# Varying a nanobody against holo-[acyl-carrier-protein] synthase

The target is holo-[acyl-carrier-protein] synthase from Eubacteriales.

Target sequence: MYPGVDVIEIERVEQAFKRQPKLVERLFTERECKALKGKAVQSYAARFAGKEAILKTLGSELPGLSWHDIEILTNPSGEPIVYLSSRAMAKVSVRGGSQVRVSLSHNRTQAMAFAILT

Starting nanobody: QVQLVETGGGLVQPGGSLRLSCTASGFTLSNYEMNWVRQAPGKGLEWLSGIDDVSGRTYYADSVKGRFTISRDNAKNTLYLQMNSLQPDDTAVYFCARNRPRKPLNPFDYWGQGTQVTVSS

Predicted complex (target, then binder):
């Protein structure tokens, strides 16, 4: 098992989106963007923290992956579900695992995520 | 030593075209998300376009989508911006800019000196 954790300031995420109008599209897939449409910036920040946490489960330095290789959606009960591209899944397999799970949280100022590769 | 050098600016008539180049040295351009940004006289910085390091996906501000095309030539370590249908309000200094790897929320870490584009009749 390999853990990954990330914490990020929500204001940093908000300011980055203002500076780069297409940053949301660069970080999130079309499905993620559709699911996040209309939600507060805290939800975007938590999902970004989730992607960072998942990358950390794959190793501290991982060239060869883009942000769209990792997708976090929700099931009907509201639980986050991780979908990985073929090349992201290959990296999971190299580490002896078969799946990645994530938990997301935020308060008024910070978003955080915990991921585990099993 | 990291350097970015923009070239290809100049004076052009409305409706004209220019291709800007940004030659990178001190790093491999394809390992970084790269961007074009401009600053019109008396205005703040405006992000125009970006290209991802791994996927090569391109992104455009609404103001230039359909008129400008970002591309790169990895063998020449050079980023390009093809600008078509130029209008007077495209007059600006144009910069290429590099993102830090895996830090998309940070501002750009290196900039070129810029190249002037002037569109006037």
């Amino acid at each position: 098992m390999y853990p990954g954790v990330d914490v990020i300031e929500i204001e940093r995420v908000e300011q980055a989106f203002k500076r780069q109008p297409k940053l949301v599209e660069r970080l999130f897939t079309e499905r993620e963007c559709k699911a996040l449409k209309g939600k507060a910036v805290q939800s975007y920040a938590a999902r970004f923290a989730g992607k960072e946490a998942i990358l950390k489960t794959l190793g501290s330095e991982l060239p060869g992956l883009s942000w769209h290789d990792i997708e976090i959606l929700t099931n009907p009960s509201g639980e986050p579900i991780v979908y990985l591209s073929s090349r992201a899944m290959a990296k999971v397999s190299v580490r002896g695992g078969s799946q990645v799970r994530v938990s997301l949280s935020h308060n008024r100022t910070q978003a955080m995520a915990f991921a585990i590769l099993t | 030593q990291v350097q970015l050098v923009e070239t290809g600016g100049g004076l052009v008539q409305p409706g004209g075209s220019l291709r800007l180049s940004c030659t990178a040295s001190g790093f491999t351009l394809s390992n970084y998300e790269m961007n074009w940004v401009r600053q019109a006289p008396g205005k703040g910085l405006e992000w125009l376009s970006g290209i991802d390091d791994v996927s090569g996906r391109t992104y455009y501000a609404d103001s230039v989508k359909g008129r400008f095309t970002i591309s790169r030539d990895n063998a020449k370590n050079t980023l390009y911006l093809q600008m078509n249908s130029l209008q007077p309000d495209d007059t600006a200094v144009y910069f290429c800019a590099r993102n830090r790897p895996r830090k998309p929320l940070n501002p750009f870490d290196y900039w070129g000196q810029g190249t002037q584009v002037t569109v006037s009749s």

All structures and binding effects described here are computed rather than measured.

## CDR3 and its target neighbors

Round 1 changes R to W at position 102 in the nanobody's CDR3, with each chain numbered sequentially. The arginine rests against target L55 and L62. Predicted binding is reduced, so the starting design remains the incumbent, the best so far and the basis for the next mutation. The variant cannot be placed reliably on the target, but a rigid ring may fit poorly where a flexible, charged chain lay.

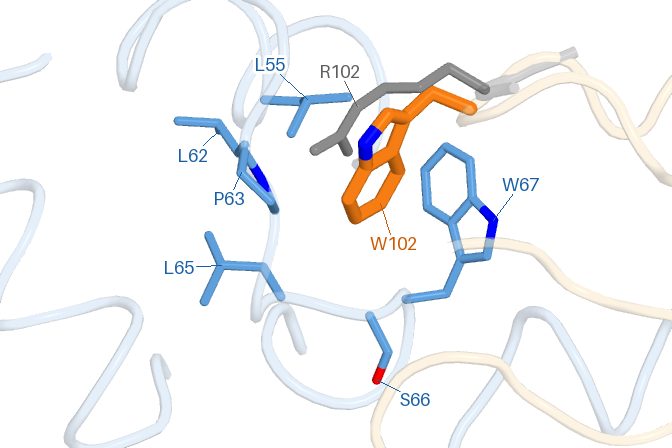
R to W at position 102 near target L55, L62 and W67, with the old side chain gray, the new one orange and target residues blue. In every panel, a dashed line is a polar contact in that particular model; a bond that most other predictions lack is treated as absent in the text.

Round 2 tries N to Y at position 99, where the asparagine only grazes target R26. The calculation strongly disfavors it. No dependable binding geometry emerges, so a lack of room for the ring is only a guess.

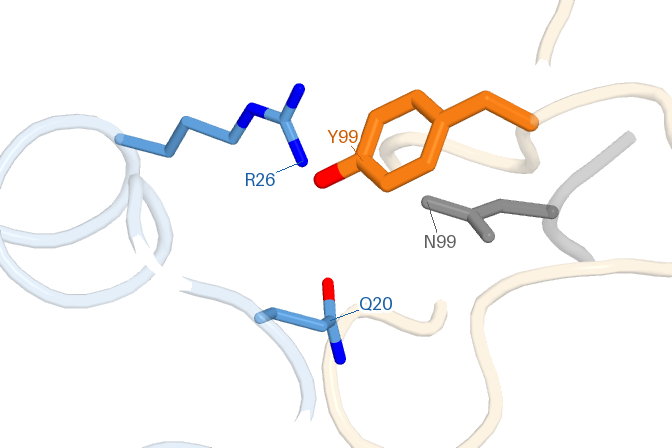
N to Y at position 99, with target Q20 and R26.

Round 3 returns to the arginine beside target L55 and L62, with R to L at position 102. This variant ranks far lower, and its placement is uncertain. Since both hydrophobic replacements lose, arginine's charge or reach probably matters despite its leucine neighbors.

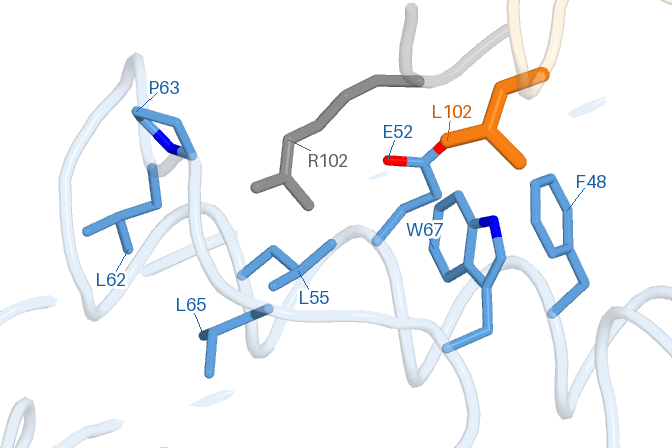
R to L at position 102, overlaid on the incumbent's pose near target E52, L55 and L62.

Round 4 makes P to N at position 104. The proline nestles against target L27, F48 and W67, and its backbone hydrogen-bonds to target Q20. The mutation is predicted to diminish binding sharply. The new contacts cannot be read with confidence, but a flexible, polar residue plausibly suits this hydrophobic patch less than a rigid, nonpolar ring.

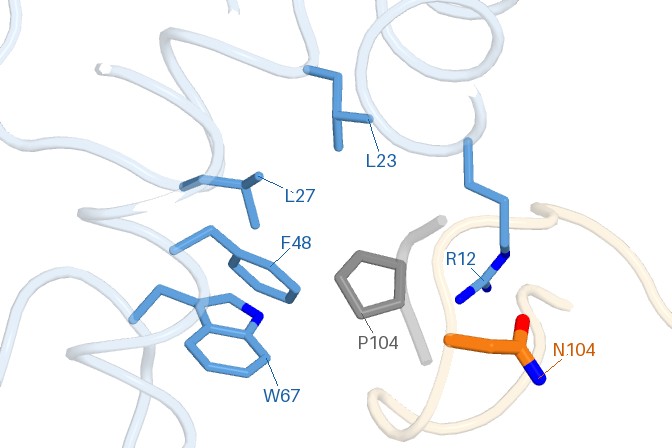
P to N at position 104, overlaid on the incumbent's pose near target L27, F48 and W67.

Round 5 introduces N to D at position 106, where the asparagine lightly brushes target R12. Predicted binding is greatly improved, and this variant becomes the incumbent. D106 forms a salt bridge with target R12 and a backbone hydrogen bond to target R19. The likely benefit is that a marginal contact with this arginine-bearing helix becomes a firm polar one.

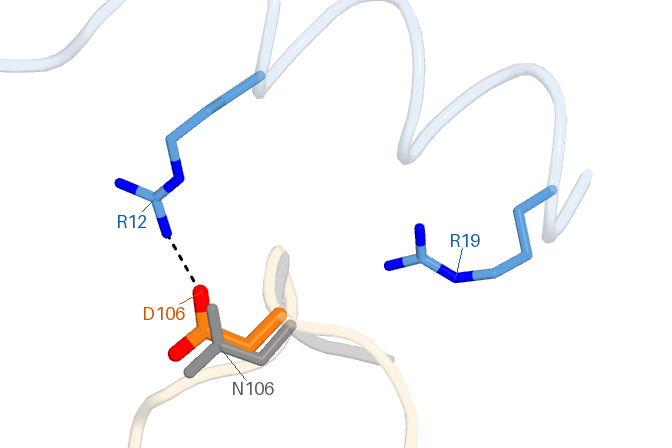
N to D at position 106, with target R12 and R19.

## CDR2 and the far end of CDR3

Round 6 tests D to S at position 53, a CDR2 site with no lasting target contact. Predicted binding is essentially unchanged, and the incumbent stays. The serine just reaches target L65, while binder D52 gains a hydrogen bond to target S66 and binder V54 loses its packing against L65. These shifts may offset one another.

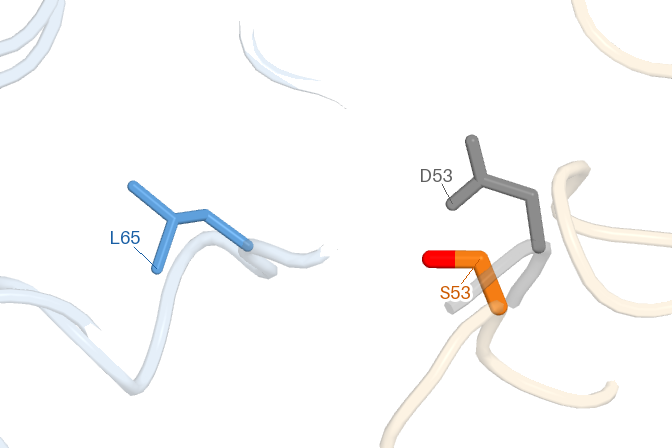
D to S at position 53, with target L65.

Round 7 changes F to P at position 108 in CDR3, where the phenylalanine makes only glancing contact with target Q20. The variant ranks higher and takes over as incumbent. P108 has no persistent contact itself, but its neighbor P107 now lies against target R19. Proline restricts the backbone, so it may help indirectly by shaping the loop.

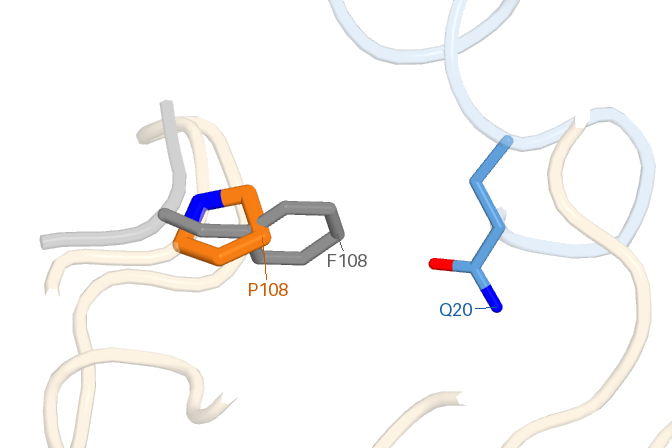
F to P at position 108, with target Q20.

Round 8 brings V to Q at position 54, whose valine leans on target L65. The calculation has no clear preference, so valine stays. The glutamine meets target G64 instead, and binder D106 loses its backbone hydrogen bond to target R19. This CDR2 site appears to tolerate polar and nonpolar side chains.

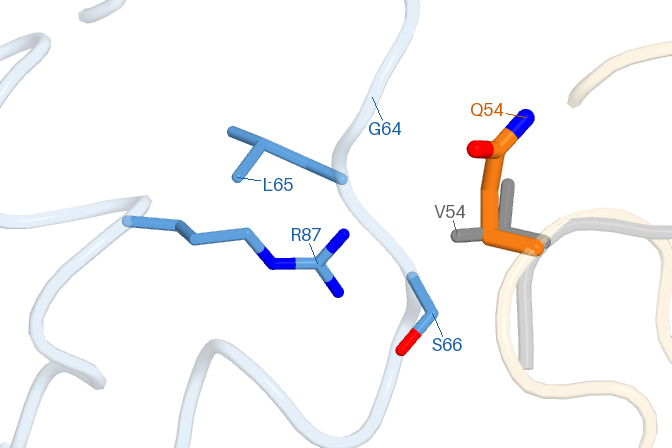
V to Q at position 54, with target G64, L65, S66 and R87.

Round 9 makes D to I at position 106, replacing the aspartate that pairs with target R12 and bonds through its backbone to target R19. This is predicted to diminish binding, and the mutation is dropped. Isoleucine loses both interactions and merely skims R19, probably because a branched hydrocarbon offers the arginines no polar partner.

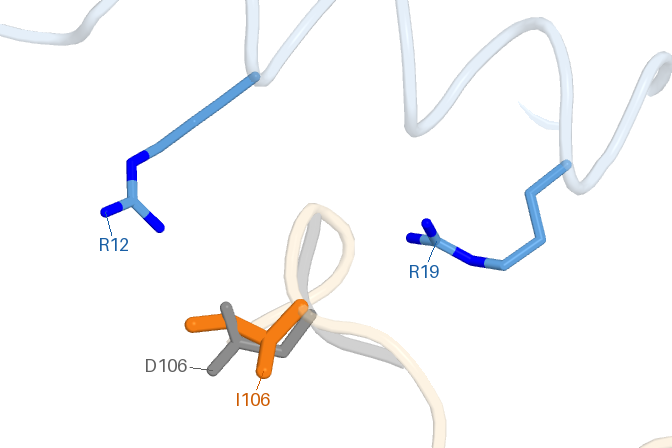
D to I at position 106, with target R12 and R19.

## The surface around target R26

Round 10 tries E to W at position 33 in CDR1. The glutamate, salt-bridged to target R26 in the starting design, has only faint contact with target R26 and W67 in the incumbent. The mutation is predicted to boost binding and is carried forward. W33 packs against target L23, R26 and W67, and the backbone of binder P101 gains a hydrogen bond to W67. The broad ring seems to cover enough surface to outweigh losses elsewhere: binder V54 leaves target L65, and binder R102 gives up a hydrogen bond to the backbone of target L62.

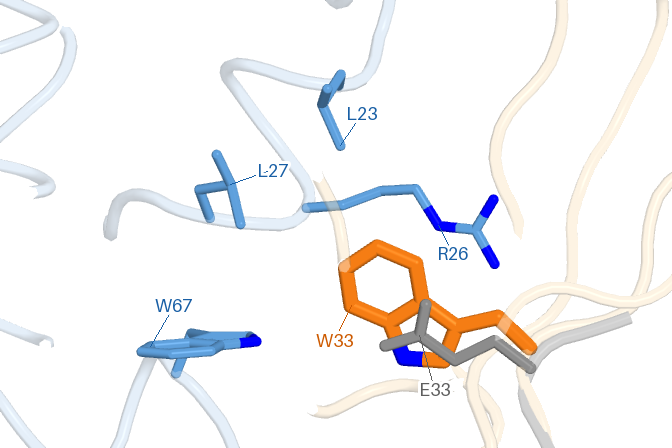
E to W at position 33, with target L23, R26, L27 and W67.

Round 11 introduces G to Y at position 50 in CDR2, where the glycine scarcely meets target R26. Predicted binding is greatly reduced. The tyrosine lies against R26, binder V54 regains target L65, and the backbone of binder D106 bonds to target Q20. However, R26 loses its salt bridge with binder D52 and its hydrogen bond to the backbone of binder I51, and framework W47 parts from Q20. The added bulk probably displaces better interactions than it supplies.

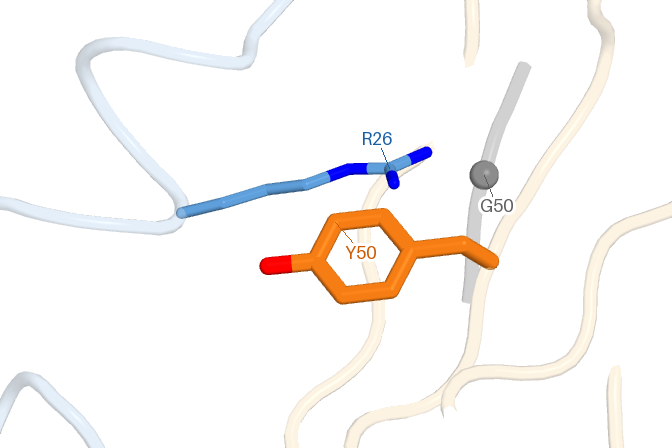
G to Y at position 50, with target R26.

Round 12 changes I to M at position 51, whose backbone hydrogen-bonds to target R26. The variant ranks about level with the incumbent, which stays. Methionine keeps that bond, as is reasonable for a main-chain contact, and binder R102 picks up packing against target L55 without evident benefit.

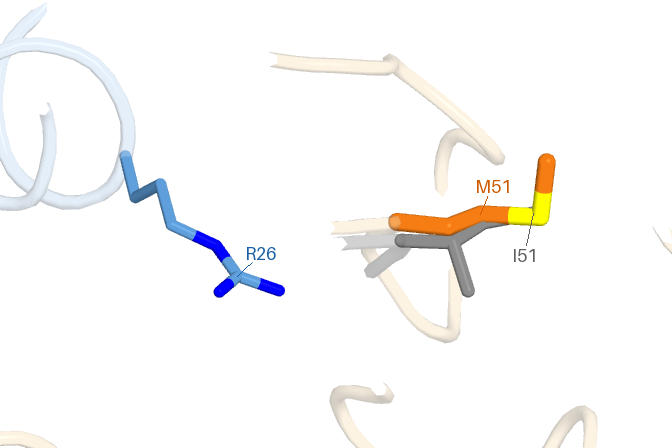
I to M at position 51, with target R26.

## Contacts with target R12, R26 and W67

Round 13 tests D to N at position 106, restoring the starting residue in place of the aspartate salt-bridged to target R12. Predicted binding is about the same, and D106 is retained. The asparagine now hydrogen-bonds to R12, which it only brushed before round 5. The mutations adopted since may position it better, so that a neutral polar partner suffices. A mutation's value can depend on the rest of the design.

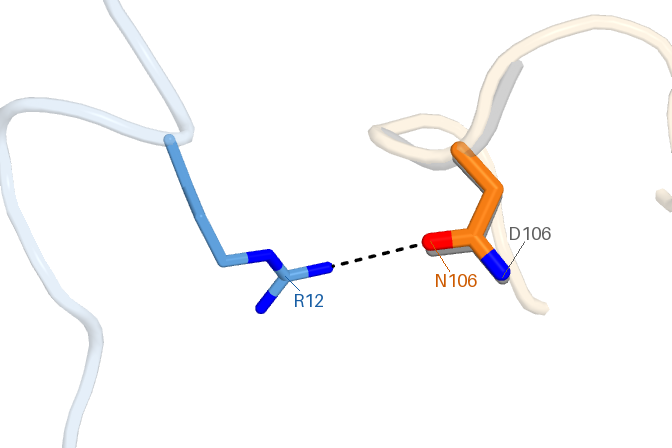
D to N at position 106, with target R12.

Round 14 makes I to L at position 51, again at the backbone contact with target R26. The calculation favors neither residue, and isoleucine stays. The hydrogen bond persists, and binder V54 regains contact with target L65. As with methionine, the main chain seems to do the work.

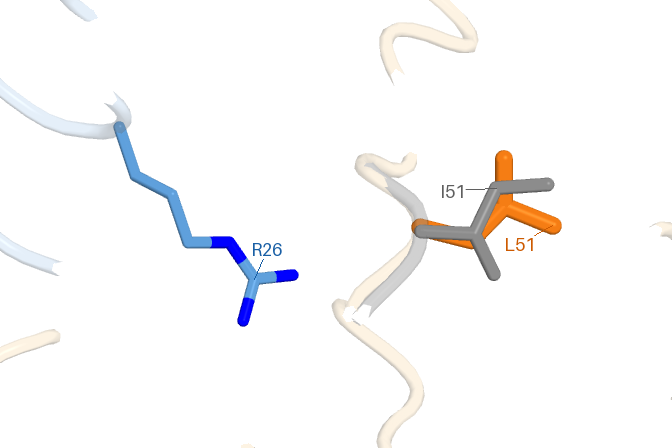
I to L at position 51, with target R26.

Round 15 tries P to Y at position 101 in CDR3, where the proline's backbone hydrogen-bonds to target W67. The variant ranks lower and is set aside. Tyrosine settles against target E61, and the bond to W67 disappears. Proline may hold the loop in the shape that this bond requires.

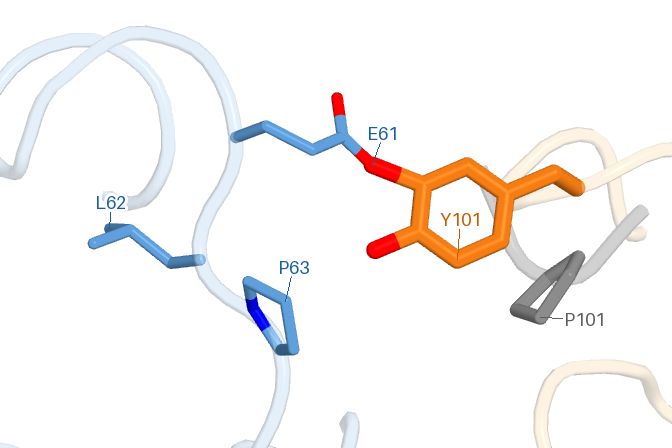
P to Y at position 101, with the earlier binder overlaid on the new pose near target E61, L62 and P63.

Round 16 changes D to G at position 52, where the CDR2 aspartate forms a salt bridge with target R26. The mutation is disfavored by the calculation and is not kept. Glycine hardly contacts R26, although binder V54 returns to target L65. Loss of the charge pair is the likely cost.

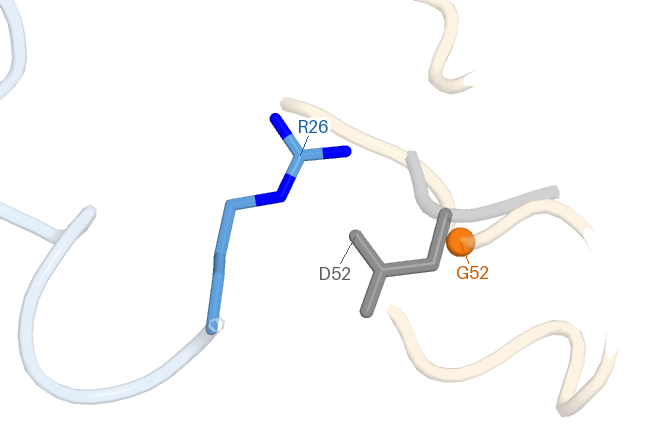
D to G at position 52, with target R26.

Round 17 brings M to L at position 34, a CDR1 residue in marginal contact with target R26. Predicted binding is effectively unchanged, and the incumbent stands. Leucine's contact is just as slight, suggesting that this side chain contributes little to the interface.

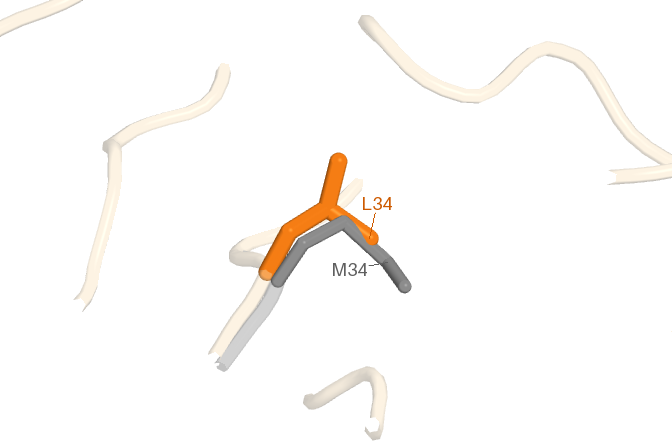
M to L at position 34, with no target residue close enough to draw.

## The interface as a whole

The best design overall is the incumbent from round 10. It carries N to D at position 106, F to P at position 108 and E to W at position 33. It ranks far higher than the start, and its interface is predicted with confidence.

Final nanobody: QVQLVETGGGLVQPGGSLRLSCTASGFTLSNYWMNWVRQAPGKGLEWLSGIDDVSGRTYYADSVKGRFTISRDNAKNTLYLQMNSLQPDDTAVYFCARNRPRKPLDPPDYWGQGTQVTVSS

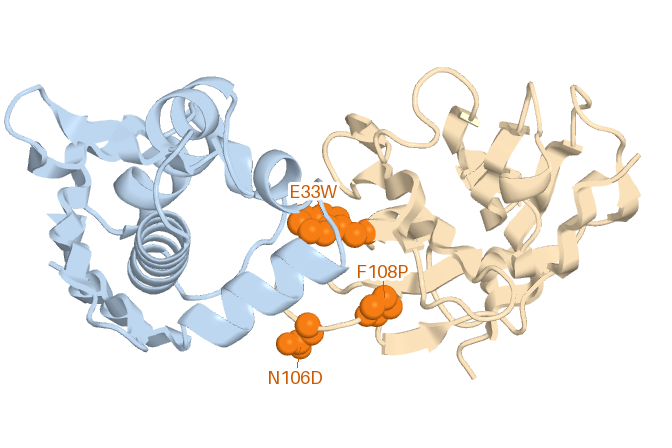
The final complex, with the target pale blue, the binder pale orange and side chains that differ from the start as orange spheres.

The predictions favor a CDR3 with nonpolar residues at its center: P104 against target L27, F48 and W67, and L105, which no round varies, against a patch including target I8, V13 and F48. They prefer arginine at position 102, which ends up paired with target E61, and a small polar partner for target R12 at position 106, either D or, in the final setting, N. Prolines at positions 101 and 108 are favored, probably for loop shape.

Around target R26, the predictions favor a broad aromatic side chain at binder position 33, an acidic one at 52 and glycine left in place at 50. Positions 34, 51, 53 and 54 tolerate the replacements tried without gain. The changes to avoid are hydrophobic residues at 102 or 106, tyrosine at 50, 99 or 101, asparagine at 104, and removal of the side chain at 52.